# Shaping a minibinder against ureidoglycolate hydrolase

A proline, preceded by two arginines and followed by a phenylalanine and a leucine, marks the loop at the heart of this site. The target is ureidoglycolate hydrolase from a Deltaproteobacteria bacterium, possibly a single domain of it, and the binder is a 73-residue miniprotein.

Target sequence: MKIEKYPCMNLSQLPSELGQAVIRPSGEPTFKADILSYWDGIGTWQISGETGIGWFELNRRPFLGEEVERHALTPEALLCFEGAAACLVGKAKDPDTLNEGDFRAFHLEAGQGIIFPPGVWHALPFPVTEKAVFWVIFRKGTAQGDLQAVNVRQNRNFEFQIVF

Starting binder: DLDDIFTPEQIERLNAIYRNSYRPQYRYYNYPDYYKDLIERYDDPDLGVEDLRQYLGLTEEQQERLRAYLERR

Every structure and outcome here is computed, and none is measured. Each round makes one replacement in the binder and compares it with the current lead, the best design so far, which at first is the starting binder.

## Round 1: D43E

With D43E, predicted affinity falls sharply. The binder's loop residue D43 packs against the target's I3 and forms a salt bridge with its K5, whereas the variant cannot be placed reliably. Glutamate keeps the charge but adds a carbon, so reach probably matters here.

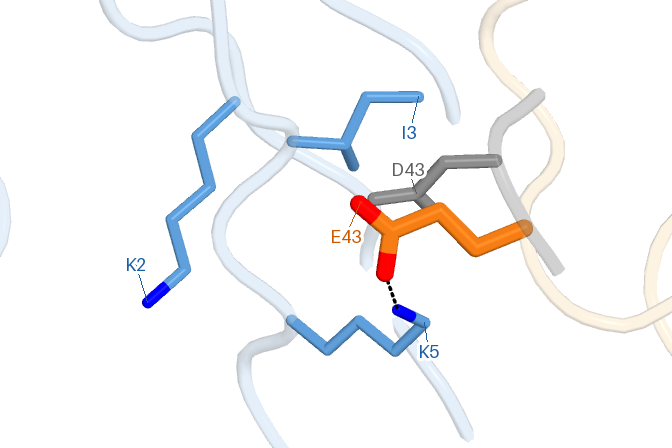
D43E near target K2, I3 and K5, with the old side chain gray, the new one orange and target residues blue. These views use one predicted model apiece and draw its polar contacts as dashes; the text counts only contacts that most of the models share.

## Round 2: D51N

D51N is computed to be strongly unfavorable. In the binder's third helix, D51 rests on target P62 and F63 and hydrogen-bonds to the F63 backbone. The similarly sized asparagine leaves the binding mode uncertain, suggesting that the charged carboxylate is the better partner.

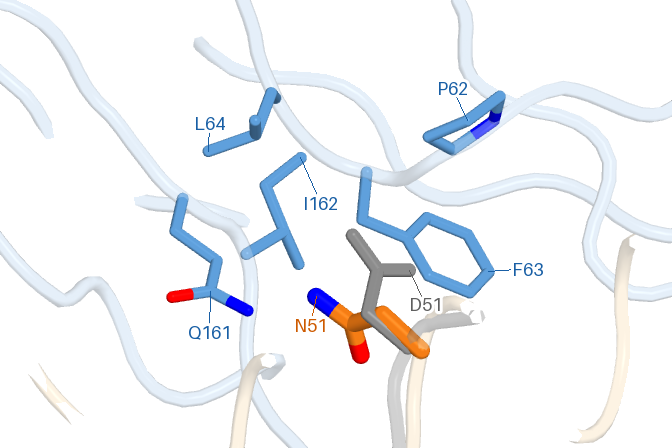
D51N laid onto the earlier design's pose, near target P62, F63 and L64.

## Round 3: R41S

The modelled interface deteriorates greatly with R41S. From the binder's second helix, R41 forms salt bridges with target E66 and E159, hydrogen-bonds to the G65 backbone and packs against L64, E159 and the like-charged R153. Serine lacks both the reach and the charge, and no dependable arrangement emerges.

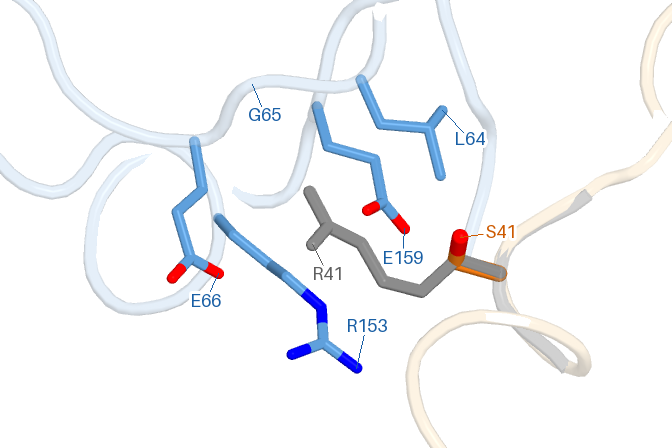
R41S laid onto the earlier design's pose, near target L64, E66, R153 and E159.

## Round 4: R41Q

R41Q lowers predicted affinity, though less drastically. Glutamate partners suit a positive side chain, and glutamine, while longer than serine, is also neutral. Docking is again uncertain, so pairing with target E66 and E159 seems to outweigh any repulsion from R153.

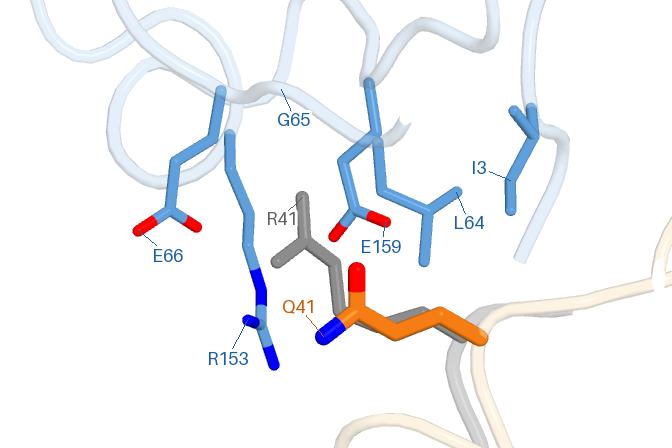
R41Q near target L64, E66, R153 and E159.

## Round 5: I17P

With I17P, the modelled interface improves greatly. The binder's loop isoleucine lies against target P62, while the proline lies against R61. Binder Q25 gains a hydrogen bond to target E67, and binder Y26 and Y29 reach target E66, although binder R41 stops packing on target E159. Proline restricts the backbone and may hold the loop in a useful shape. This variant becomes the current lead.

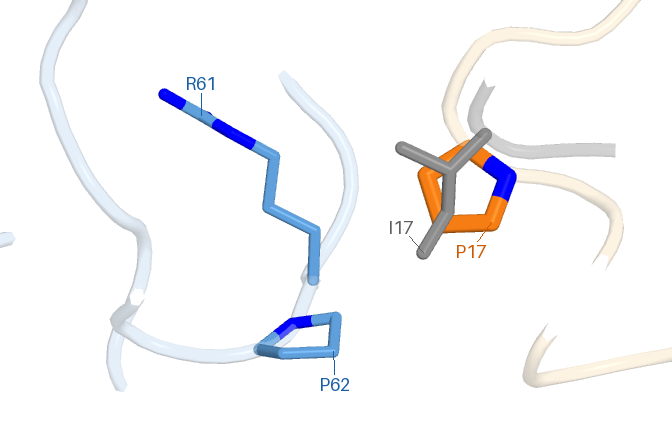
I17P beside target R61 and P62.

## Round 6: Y22R

Y22R is computed to be unfavorable. The binder's loop residue Y22 packs against target L124, but arginine finds no lasting partner despite the glutamates nearby. An aromatic ring probably covers that leucine better than a flexible, charged chain.

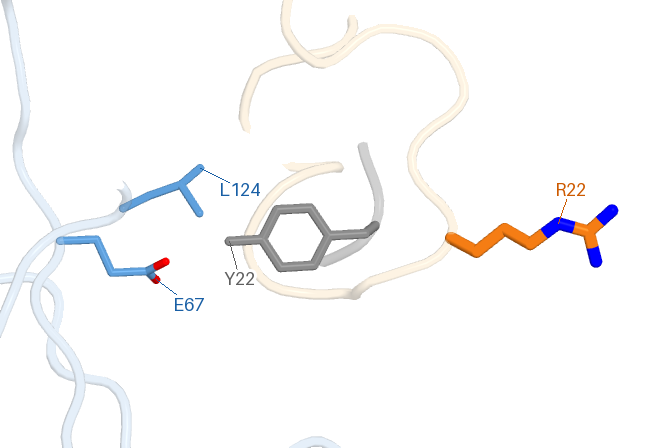
Y22R near target E67 and L124.

## Round 7: R23D

Predicted affinity falls with R23D. The binder's loop residue R23 forms salt bridges with target E67 and E69, while aspartate holds no stable contact. Neighboring binder residues Y22, Q25 and Y26 also lose contacts, as might follow from losing the loop's attraction to this acidic strand.

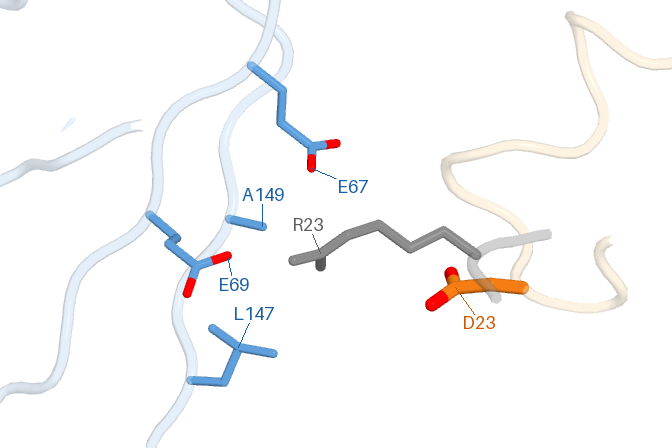
R23D near target E67, E69, L147 and A149.

## Round 8: D51P

D51P makes the modelled interface deteriorate severely. No trustworthy complex is predicted. Proline cannot reproduce aspartate's hydrogen bond to the target's F63 backbone, and it may also distort the binder's helix.

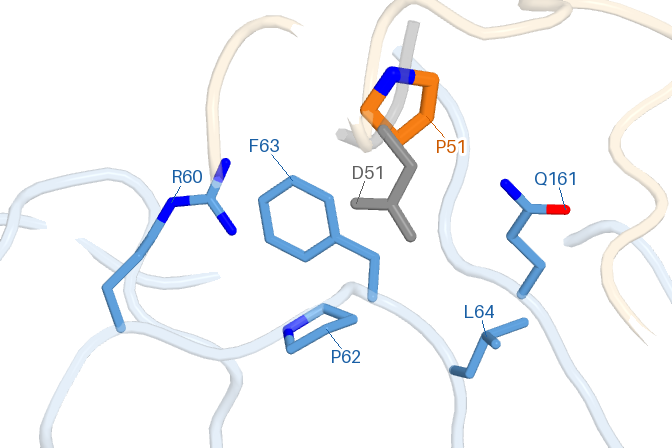
D51P laid onto the earlier design's pose, near target P62, F63 and L64.

## Round 9: R23L

R23L brings a steep fall in predicted affinity. Leucine packs against target E67 and A149, but both salt bridges disappear, and binder P17 leaves target R61. Since a neutral residue fares even worse than an acidic one, the shared problem is probably the missing arginine more than repulsion.

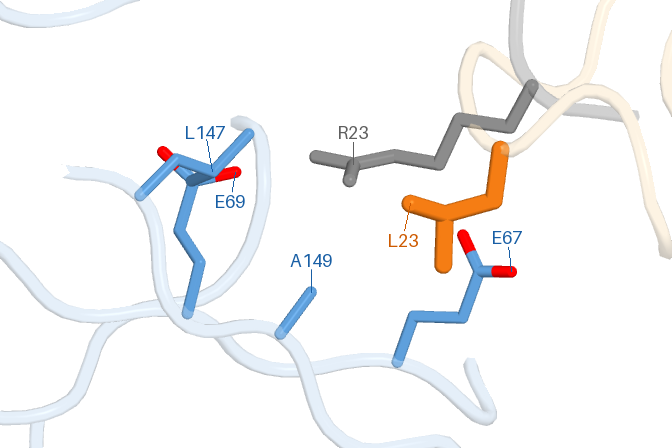
R23L near target E67, E69, L147 and A149.

## Round 10: R13E

R13E is computed to be highly unfavorable. In the binder's first helix, R13 forms a salt bridge with target E130, whereas glutamate makes no persistent contact. Binder Y26 and L52 lose packing too, hinting that this charge pair helps seat the whole binder.

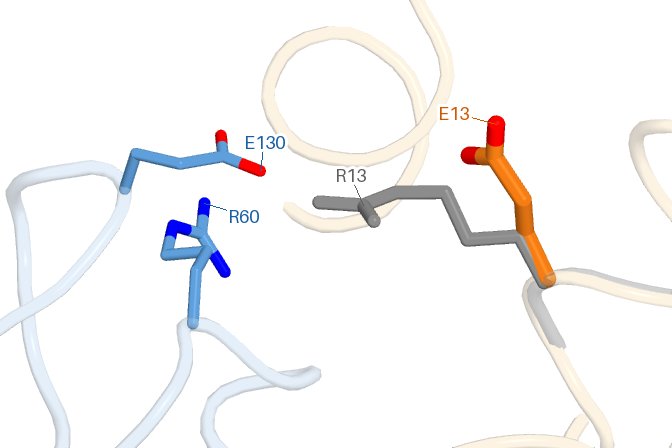
R13E near target R60 and E130.

## Round 11: R13Y

Under R13Y, the modelled interface deteriorates markedly. Tyrosine also fails to engage target E130, and binder Y22, R23 and Y26 lose packing. Bulk and a hydroxyl apparently cannot substitute for positive charge.

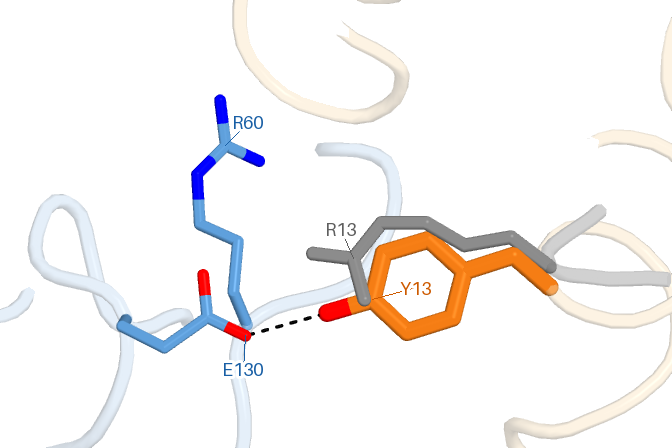
R13Y near target R60 and E130.

## Round 12: Y55L

Y55L reduces predicted affinity. Leucine touches the same target residues as the binder's loop tyrosine, R60, R61 and P62, so local contacts do not explain the result. Farther off, binder Q25, Y26 and Y29 lose contacts with target E66 or E67, while binder L38 and R41 gain others.

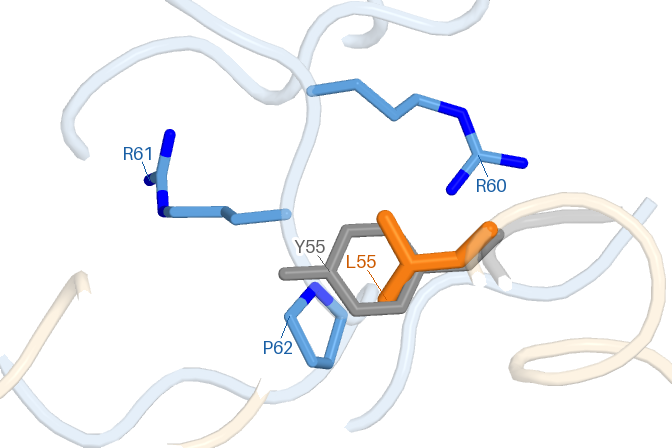
Y55L against target R60, R61 and P62.

## Round 13: L47I

The modelled interface deteriorates with L47I. In the binder's third helix, both residues pack against target K5 and V163, but isoleucine loses the backbone hydrogen bond to target Q161. Branching close to the main chain may shift the helix, which also fits binder L52 leaving target P62.

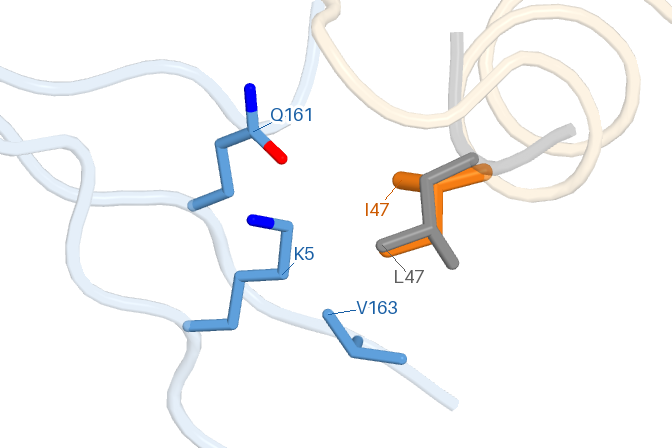
L47I near target K5, Q161 and V163.

## Round 14: Y42D

Predicted affinity falls heavily with Y42D. The binder's loop residue Y42 lies against target L64 and Q161, but with aspartate the binder's placement becomes unreliable. A short, charged side chain is likely a poor cover for the nonpolar leucine.

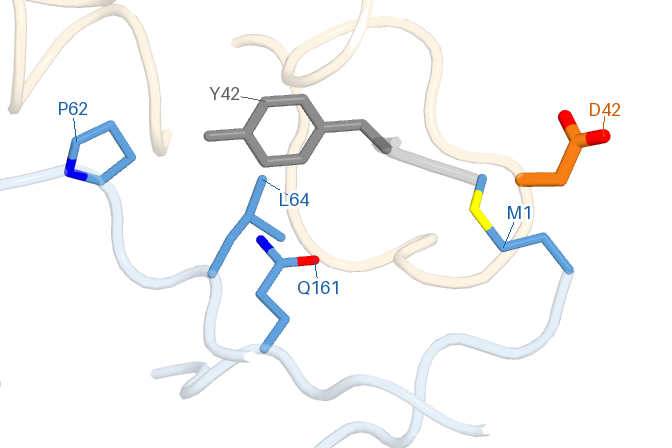
Y42D laid onto the earlier design's pose, near target P62, L64 and Q161.

## Round 15: Q25G

Predicted affinity rises with Q25G. The binder's loop glutamine hydrogen-bonds to target E67, which glycine only grazes. Binder R23 gives up its salt bridge to E67 but gains packing on target L147, binder Y18 settles against target R61, and binder Y26 hydrogen-bonds to target E69. Glycine's backbone freedom may let these neighbors fit better. Carrying I17P+Q25G, this design becomes the current lead.

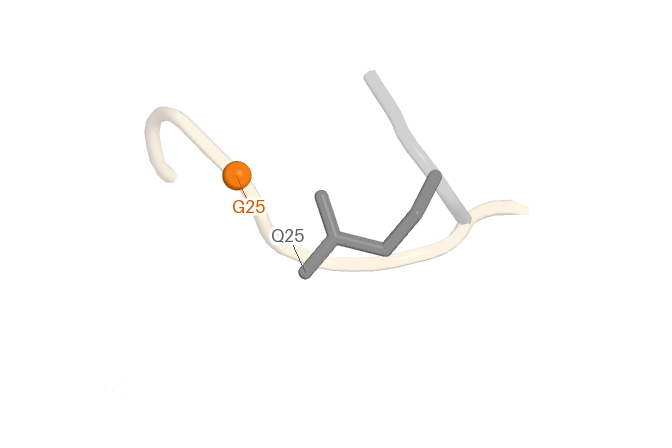
Q25G with the old binder laid onto the new pose, and no target residue close enough to be drawn.

## Round 16: D51V

D51V is computed to be very unfavorable. Valine has no side-chain group to hydrogen-bond with the target's F63 backbone, and the complex is left poorly defined. As with asparagine and proline, losing the carboxylate is the likely cause.

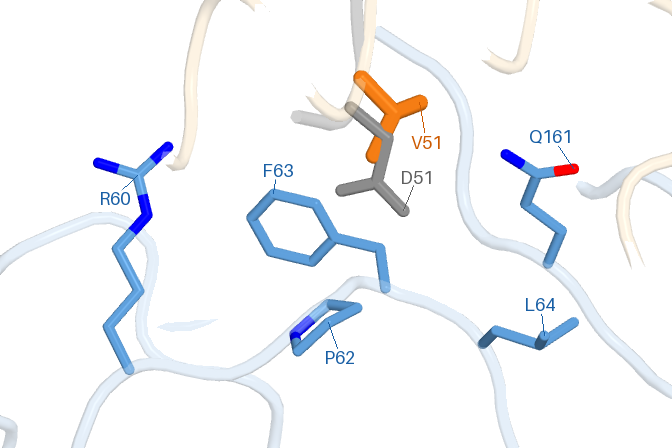
D51V near target P62, F63 and L64.

## Round 17: Y42F

Y42F leaves predicted affinity essentially unchanged. Phenylalanine preserves the packing on target L64 and Q161. Set beside Y42D, this suggests that the ring matters and the hydroxyl is dispensable. The current lead keeps its tyrosine.

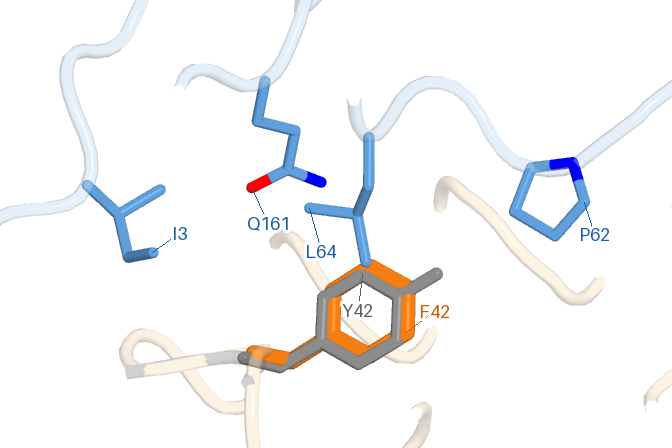
Y42F near target P62, L64 and Q161.

## Round 18: Y55T

With Y55T, the modelled interface deteriorates. Threonine still meets target R61 and P62 but no longer reaches R60, and binder Y18 loses its hold on R61. Together with Y55L, this suggests that a broad ring suits the target's arginines and proline better than smaller side chains do.

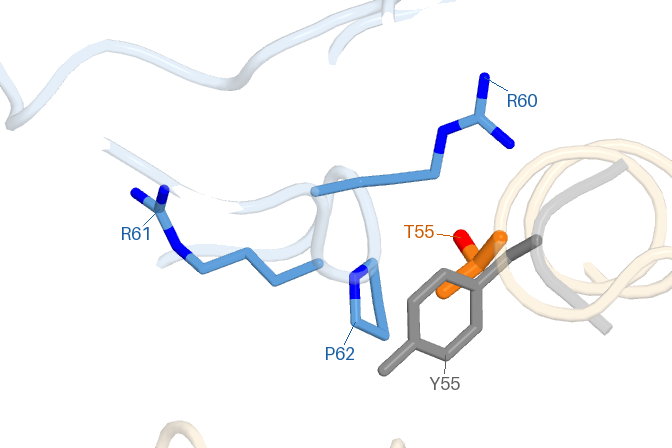
Y55T beside target R60, R61 and P62.

## What the target wants

The best design is I17P+Q25G, whose confidently modelled interface is computed to be far more favorable than the starting one.

Final binder: DLDDIFTPEQIERLNAPYRNSYRPGYRYYNYPDYYKDLIERYDDPDLGVEDLRQYLGLTEEQQERLRAYLERR

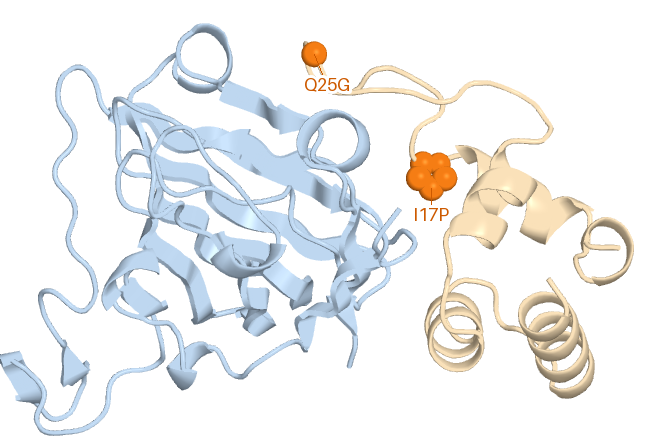
The final complex, with the target pale blue, the binder pale orange and the side chains that differ from the start as orange spheres.

The predictions favor arginine at binder positions 13, 23 and 41, facing target E130, E69 and the E66/E159 pair, respectively. They favor aspartate at binder 43, beside target K5, and at binder 51, against the target's F63 backbone.

Aromatic rings are preferred at binder 22 for target L124, at 42 for L64 and Q161, and at 55 for R60 through P62. Leucine suits binder 47, against target K5 and V163. In the binder's loop, proline at 17 and glycine at 25 appear to help by positioning their neighbors.

The models argue against removing those charges, giving up those rings, or assuming that a similar side chain will do: D43E, D51N and L47I all lower predicted affinity.